Mutating an antibody Fv against a bacterial HTH-like domain-containing protein

The target is a bacterial HTH-like domain-containing protein, or possibly one domain of it: MTINELGTALGNLYHNAQEGEAVAMIHLFGIKYAKEIKEGRYNKKEIAKAAKMPESYGTEISKGVKLAQYVTVKEKIR

The starting binder is an antibody Fv with these heavy and light chains: VH: QVQLQETGGGLVQPGASMKLSCKASGFTYTVGSMYWVRQRPGQGLEWVAWIYLSNGNTDYNDKVKGRATITRDTSSNTAYLQMSSLTSEDTAVYYCARSDLFESYWGQGTTVTVSS VL: DIVLTQTPLTLPVSPGQRATISCRASQSLDYDDDENLQWYQQKPGQPPKLLVYWGSTLASGVPARFSGSGSGTDFTLTIHPVEPEDFATYFCQQDVQLPFTFGGGTKLEIK

Co-folded model of the target and the binder:
Amino acid sequence: MTINELGTALGNLYHNAQEGEAVAMIHLFGIKYAKEIKEGRYNKKEIAKAAKMPESYGTEISKGVKLAQYVTVKEKIR
Amino acid sequence: QVQLQETGGGLVQPGASMKLSCKASGFTYTVGSMYWVRQRPGQGLEWVAWIYLSNGNTDYNDKVKGRATITRDTSSNTAYLQMSSLTSEDTAVYYCARSDLFESYWGQGTTVTVSS
Amino acid sequence: DIVLTQTPLTLPVSPGQRATISCRASQSLDYDDDENLQWYQQKPGQPPKLLVYWGSTLASGVPARFSGSGSGTDFTLTIHPVEPEDFATYFCQQDVQLPFTFGGGTKLEIK
Repeated sequence: MTINELGTALGNLYHNAQEGEAVAMIHLFGIKYAKEIKEGRYNKKEIAKAAKMPESYGTEISKGVKLAQYVTVKEKIR
Repeated sequence: QVQLQETGGGLVQPGASMKLSCKASGFTYTVGSMYWVRQRPGQGLEWVAWIYLSNGNTDYNDKVKGRATITRDTSSNTAYLQMSSLTSEDTAVYYCARSDLFESYWGQGTTVTVSS
Repeated sequence: DIVLTQTPLTLPVSPGQRATISCRASQSLDYDDDENLQWYQQKPGQPPKLLVYWGSTLASGVPARFSGSGSGTDFTLTIHPVEPEDFATYFCQQDVQLPFTFGGGTKLEIK
């Protein structure tokens, strides 16, 4: 994935979040894309910038990336 | 289970070229990244090359820049390291390696000996 | 290039004792909220094995007697108690920037 594709994925999760869940969606993004971020050597502040979000949200992405060692993201199944 | 196996080592003359192969199983060479690392006899580890598999971006150690090329072939699930203008300083065991976020996977290595 | 300097080069210890290995970086390894320093163990004739990533996080299956600590430019691998299977060479490695670099190694030897 490119940095712009990562930024789009983050932006979609953040801006479509239910009320009170916006930061949780940043953590969800970090969990879901942890391998892409590390293996692609992406800077998390630049991902936030590509999502048109403050660079300081790079820290919230990092919290999600670290959580990926303990949890996985549920997939919706119908 | 992830497994990596290097081939293509052997005895080569100074000034010659080589092409090393790294065949993978348990993952595909379409996502993530991959490295070549070498170890001279009785010495430490030295990174040689990196490839980001999603877009083919590469980078190289300055000692090999301009004479090394890392590539991949997704149809055979194999990565390659080509090097030219070999010298005795290139004599080493060459490992291919991949890092998962939480794990590191290494092949057993292939030995290249550069001597006349 | 980031230079990693390991001390000591050789560390004789007896089983049951504490071993402490140091890695000093030529510049900070703190980047993007991570400590970008790994520790590897290598036994003769084998590839390296990851022990620690992010400075202090144990890799899967690594015994709790191993611990990593430090930040910035100064990092430590501690083995306590040393077991007979721990006699090997240990390398630190940074992934802050390309080219990735390794320390020169510390050989842990039986005293």

The site is largely helical and rich in charged residues. The heavy chain meets the target from Ala34 to Tyr42, a stretch that includes Lys35, Lys38 and Glu39, and also reaches Ala68 and Gln69. The light chain covers target Asn43 and Lys44 and the helical surface from Thr59 to Lys66. Both chains contact target Arg41, which lies in a loop.

All structures and binding effects described here are computed, and none has been measured. Binder residues are labelled heavy or light, and numbering runs sequentially along each chain. Each variant is compared with the baseline, the best design up to that point.

1. When heavy Tyr52Val is put into CDR-H2, predicted affinity falls sharply. The tyrosine lies against target Glu39, Gly40 and Tyr42, a surface that valine is probably too short to cover. The variant cannot be placed reliably on the target, so its contacts are unknown. The starting design remains the baseline.

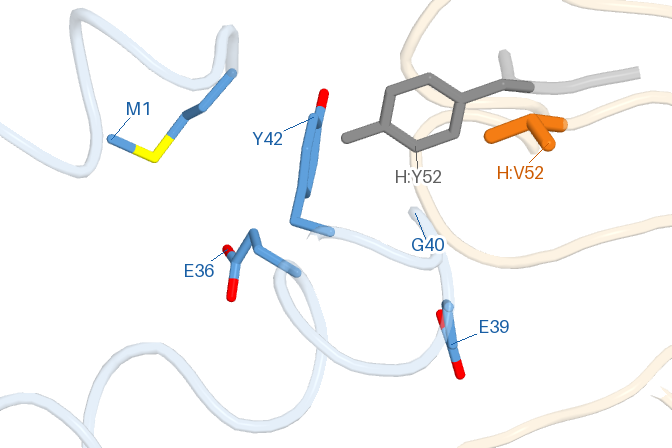
Heavy Tyr52Val, with the old side chain in gray, the new in orange, and target Met1, Glu36, Glu39, Gly40 and Tyr42 in blue. Each close-up shows one of several predicted models, with close polar atoms joined by dashes; the text goes by what most predictions agree on, which may be fewer bonds.

2. With light Asp32Glu in CDR-L1, modelled binding suffers greatly. The aspartate fits against target Asn43 and Lys44, making hydrogen bonds and a salt bridge with the latter. Glutamate keeps the charge, so its extra methylene may spoil a close fit, although no dependable bound structure emerges to show this. The mutation is dropped.

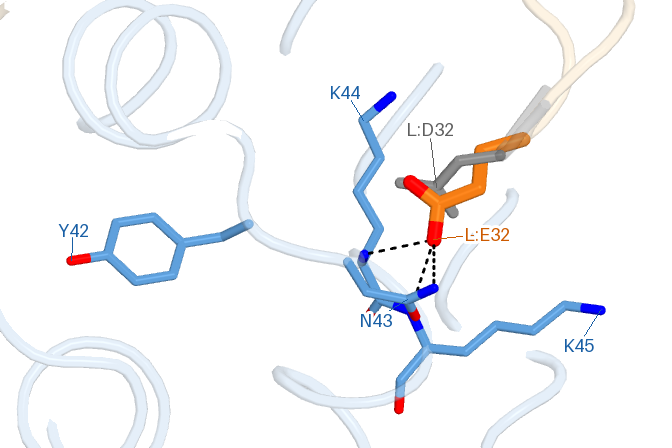
Light Asp32Glu beside target Tyr42, Asn43, Lys44 and Lys45.

3. The light Val96Ala variant, altered in CDR-L3, is predicted to bind better. The valine's backbone hydrogen-bonds to target Arg41, which the alanine only grazes. Elsewhere, target Glu39 trades a salt bridge with heavy Arg98 for hydrogen bonds with heavy Ser33 and Ser99. The smaller side chain may let the Fv settle differently. This variant becomes the baseline.

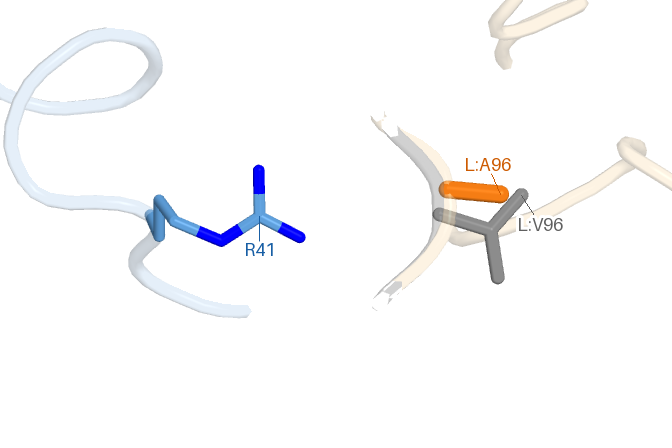
Light Val96Ala beside target Arg41.

4. Computed binding under heavy Gly32Ala, in CDR-H1, is improved. Both residues make only marginal contact with target Glu39. Heavy Phe102 gains packing against target Lys35, while light Tyr53 loses its hydrogen bond to target Gln69. The local contacts do not explain the gain, but alanine may steady the loop by restricting its backbone. The mutation is kept.

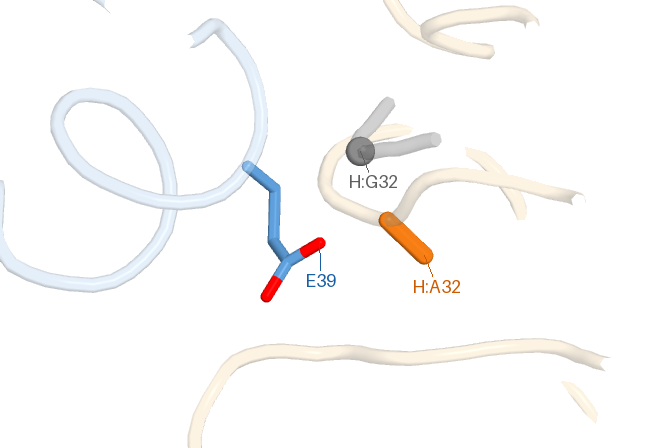
Heavy Gly32Ala near target Glu39.

5. The expected effect on affinity of heavy Tyr52Lys in CDR-H2 with heavy Leu101Glu in CDR-H3 is strongly detrimental. In the baseline, the tyrosine rests on target Glu39 and Gly40, and the leucine on target Ala34, Lys35 and Lys38. The new charges look complementary, yet no reliable binding arrangement is found. Lost packing may outweigh any attraction, though neither mutation can be blamed alone. Both are discarded.

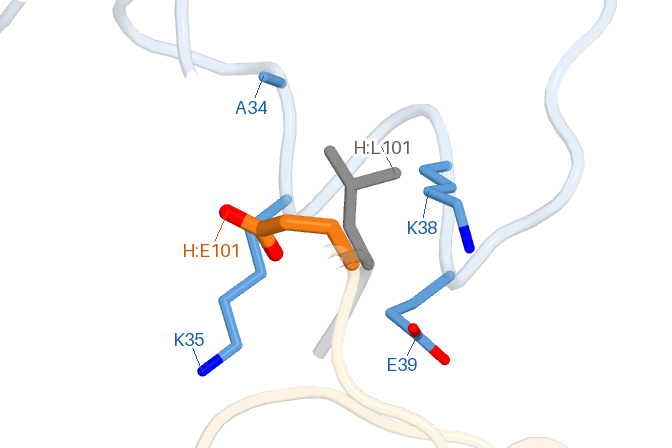
Heavy Leu101Glu among target Ala34, Lys35, Lys38 and Glu39.

6. The variant with heavy Ser99Glu in CDR-H3 and light Tyr31Asn in CDR-L1 is predicted to bind far less readily than the baseline. The serine's hydrogen bond to target Glu39 and the tyrosine's to target Asn43 both vanish, and heavy Ser33 also loses its bond to Glu39. Repulsion between the new glutamate and target Glu39 plausibly contributes, but the two mutations are not separated. The baseline stands.

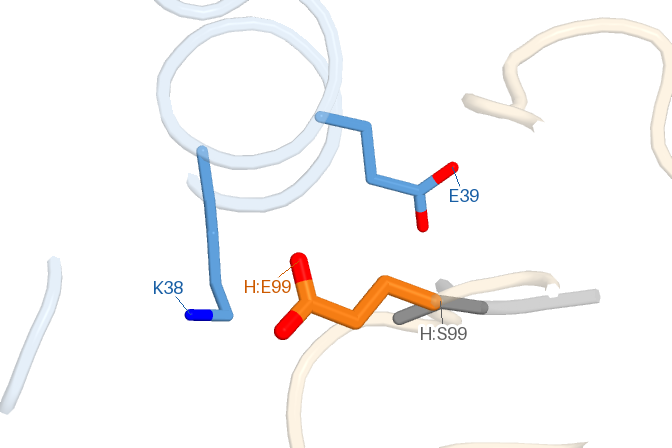
Heavy Ser99Glu near target Lys38 and Glu39.

7. When heavy Val31Ile is put into CDR-H1, predicted affinity holds about level. Either side chain lies against target Lys35 and Glu36, so the extra carbon appears to fit without adding a useful contact. Valine stays.

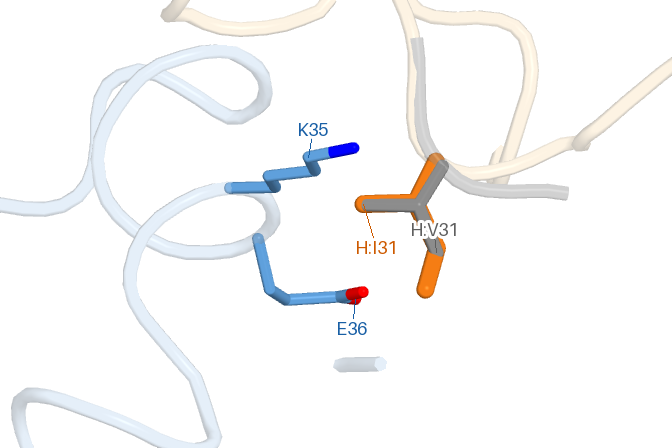
Heavy Val31Ile beside target Lys35 and Glu36.

8. With light Asp32Asn in CDR-L1 and light Leu98Phe in CDR-L3, modelled binding improves. Asparagine gives up the salt bridge to target Lys44 but keeps the other contacts and adds a hydrogen bond to the backbone of target Tyr42. Its amide can donate hydrogen bonds, as a carboxylate cannot. Phenylalanine packs against target Arg41, whereas leucine has no lasting contact. The backbone of light Ala96 also bonds to Arg41, while light Tyr31 and Asp33 lose bonds to target Asn43 and Thr59, respectively. The gain belongs to the pair, and both enter the baseline.

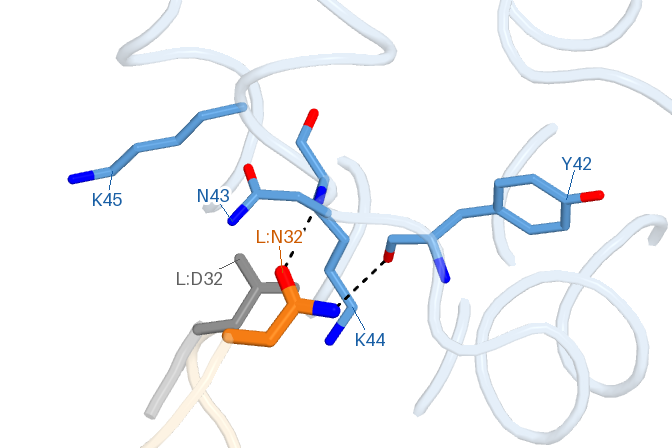
Light Asp32Asn beside target Tyr42, Asn43, Lys44 and Lys45.

9. The variant combining heavy Trp50Tyr in CDR-H2 and heavy Leu101Ile in CDR-H3 is expected to bind worse. Tyrosine keeps the contact with target Arg41 and adds a hydrogen bond to the backbone of target Glu39. Isoleucine, however, loses the leucine's packing against target Lys35, and heavy Phe102 loses that contact too. Reduced packing may cost more than new hydrogen bonds return. Neither mutation is kept.

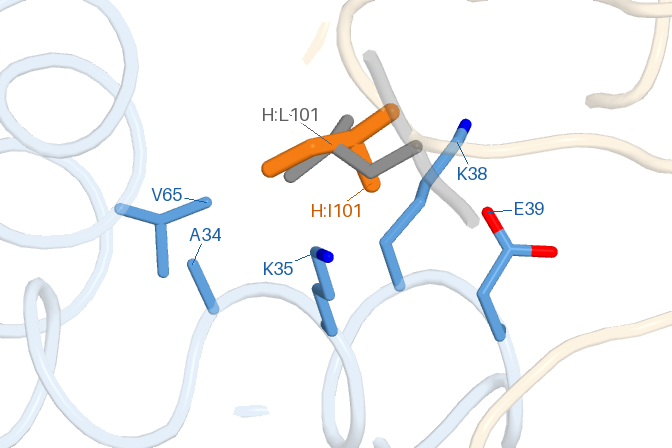
Heavy Leu101Ile among target Ala34, Lys35, Lys38, Glu39 and Val65.

10. Predicted binding under light Asp95Trp, in CDR-L3, is impaired. The backbone hydrogen bond to target Arg41 survives, but the aspartate's salt bridge to target Lys38 is lost, and heavy Asp100 and Phe102 stop packing against target Lys35. A bulky neutral ring seems a poor substitute for an acid beside Lys38. Aspartate stays.

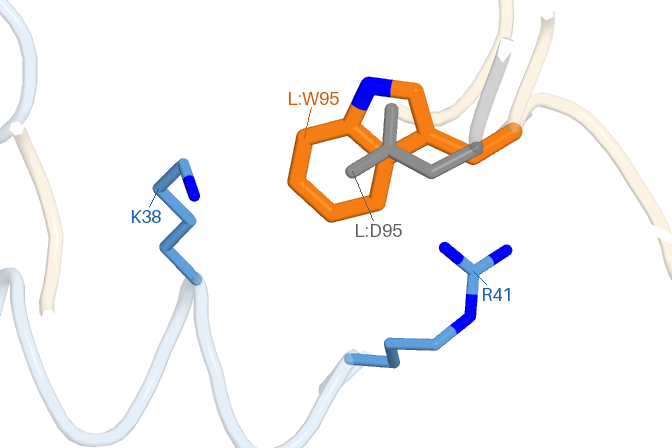
Light Asp95Trp near target Lys38 and Arg41.

11. The computed effect on affinity of heavy Ser33Trp in CDR-H1 with heavy Asn55Thr in CDR-H2 is severely detrimental. Serine hydrogen-bonds to target Glu39, whereas tryptophan lies against it and bonds to its backbone. Threonine loses the asparagine's faint contact with target Tyr42. Heavy Trp50 also loses its packing against target Arg41, as do heavy Asp100 and Phe102 against target Lys35. The large ring may displace its neighbours, though its effect is not isolated. The pair is dropped.

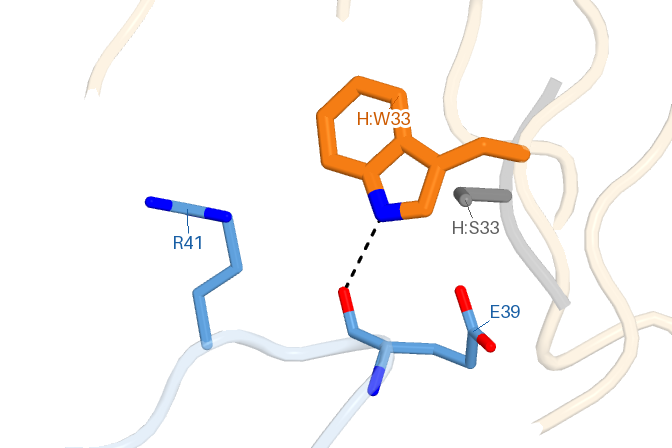
Heavy Ser33Trp near target Glu39 and Arg41.

12. The variant with light Asp33Val in CDR-L1 and light Phe100Leu in CDR-L3 is predicted to bind much less readily than the baseline. Valine exchanges the aspartate's hydrogen bond to target Ser62 for packing against target Lys44, Lys45 and Gly58. Leucine scarcely reaches target Arg41, on which the phenylalanine rests, and the salt bridge from light Asp95 to target Lys38 breaks. The new packing apparently cannot offset these losses, and the baseline is unchanged.

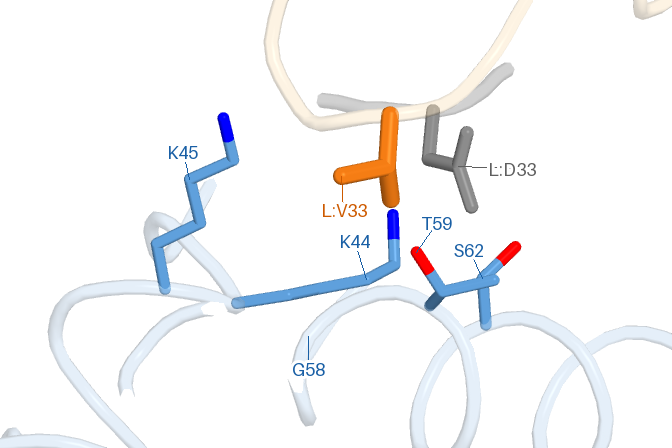
Light Asp33Val among target Lys44, Lys45, Gly58, Thr59 and Ser62.

13. When heavy Trp50Ser in CDR-H2 and light Ala96Thr in CDR-L3 are introduced, predicted affinity falls. Serine loses the tryptophan's packing against target Arg41, while threonine preserves the alanine's backbone hydrogen bond to it. Heavy Tyr35 gains a bond to target Glu39. The missing ring is a plausible cause, but threonine may contribute, being branched like the less favored valine at that position. Both mutations are set aside.

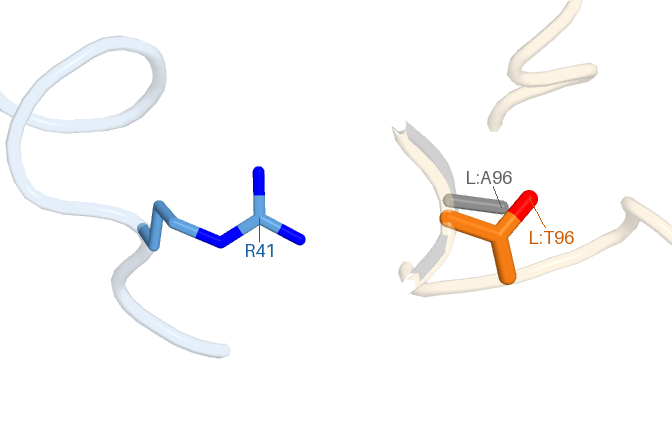
Light Ala96Thr beside target Arg41.

14. With heavy Val31Ile, now tried on the baseline from variant 8, modelled binding is essentially unaffected. This CDR-H1 position again contacts target Lys35 and Glu36 with either residue, suggesting that it tolerates a small change in size. Valine is retained.

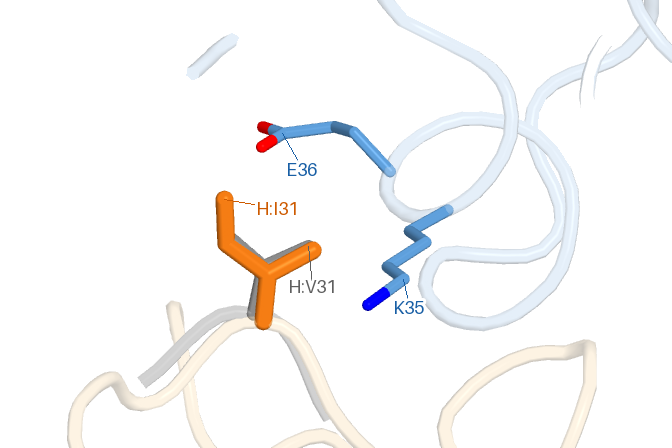
Heavy Val31Ile with target Lys35 and Glu36.

15. The heavy Asp100Glu variant, altered in CDR-H3, is expected to bind about equally well. Aspartate packs against target Lys35 and forms a salt bridge with it, whereas glutamate only brushes target Lys35 and Glu39. Target Lys38 loses its salt bridge to light Asp95 but gains a hydrogen bond to heavy Ser99. The contacts do not fully explain why the losses cost so little. The baseline keeps aspartate.

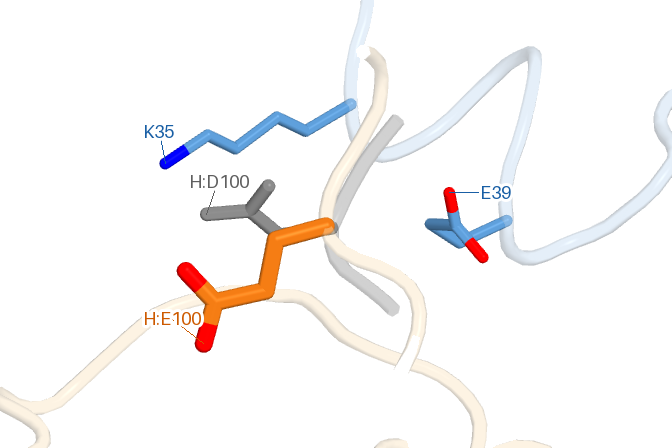
Heavy Asp100Glu near target Lys35 and Glu39.

16. Computed binding under heavy Asp100Phe is impaired. The ring still lies against target Lys35 but cannot form a salt bridge. Light Asp95 loses its bridge to target Lys38, and light Ala96 its backbone bond to target Arg41. Since glutamate is tolerated without a bridge, this position may favor negative charge or polarity more than one particular pairing. The mutation is discarded.

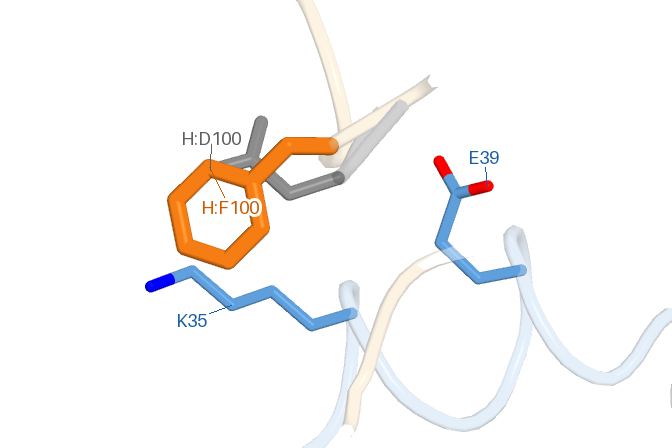
Heavy Asp100Phe near target Lys35 and Glu39.

17. The predicted effect on affinity of light Asn36Trp, in CDR-L1, is strongly detrimental. Asparagine hydrogen-bonds to target Lys38, while tryptophan makes only glancing contact with target Lys38 and Arg41. The salt bridge from light Asp95 also disappears. The lysine thus loses two polar partners, which new packing from light Trp54 seemingly cannot replace. Asparagine stays.

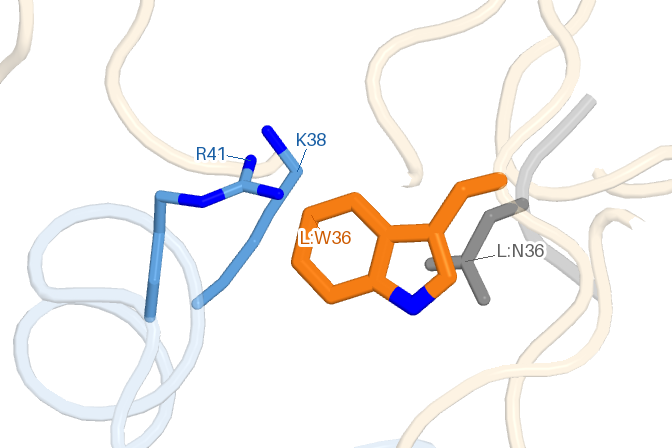
Light Asn36Trp near target Lys38 and Arg41.

The best design overall is variant 8, which carries heavy Gly32Ala and light Asp32Asn, Val96Ala and Leu98Phe. It is predicted to bind far better than the starting Fv, and its interface is modelled with confidence.

Its sequence is: VH: QVQLQETGGGLVQPGASMKLSCKASGFTYTVASMYWVRQRPGQGLEWVAWIYLSNGNTDYNDKVKGRATITRDTSSNTAYLQMSSLTSEDTAVYYCARSDLFESYWGQGTTVTVSS VL: DIVLTQTPLTLPVSPGQRATISCRASQSLDYNDDENLQWYQQKPGQPPKLLVYWGSTLASGVPARFSGSGSGTDFTLTIHPVEPEDFATYFCQQDAQFPFTFGGGTKLEIK

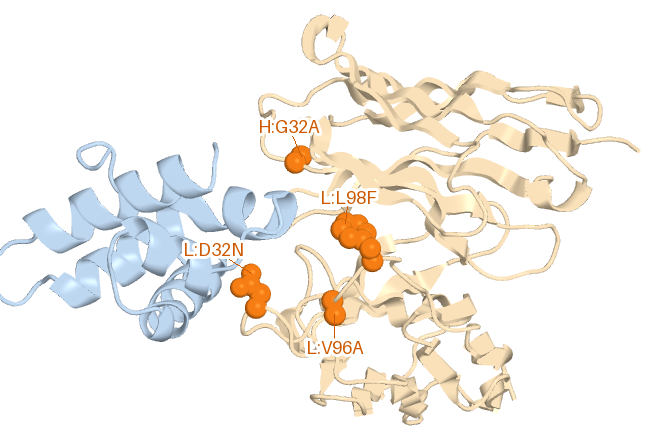
The final complex, with the target in pale blue, the binder in pale orange, and side chains that differ from the start as orange spheres.

Against this target, the predictions favor aromatic and hydrophobic packing, even beside charged residues. Heavy Trp50 and light Phe98 and Phe100 gather around target Arg41, heavy Tyr52 covers target Glu39 and Gly40, and heavy Leu101 and Phe102 lie against target Lys35.

They also favor compact polar partners: heavy Ser33 and Ser99 for target Glu39, light Asn36 and Asp95 for target Lys38, light Asp33 for target Ser62, and light Asn32 for the target backbone at Tyr42 and Lys44. Either acid serves at heavy position 100, either valine or isoleucine serves at heavy 31, and alanine is preferred at heavy 32 and light 96.

The predictions disfavor shrinking the aromatic contacts, lengthening light residue 32, adding an acid beside target Glu39, and replacing small polar residues with bulky rings. Preferences drawn from paired mutations are less certain than those drawn from single ones.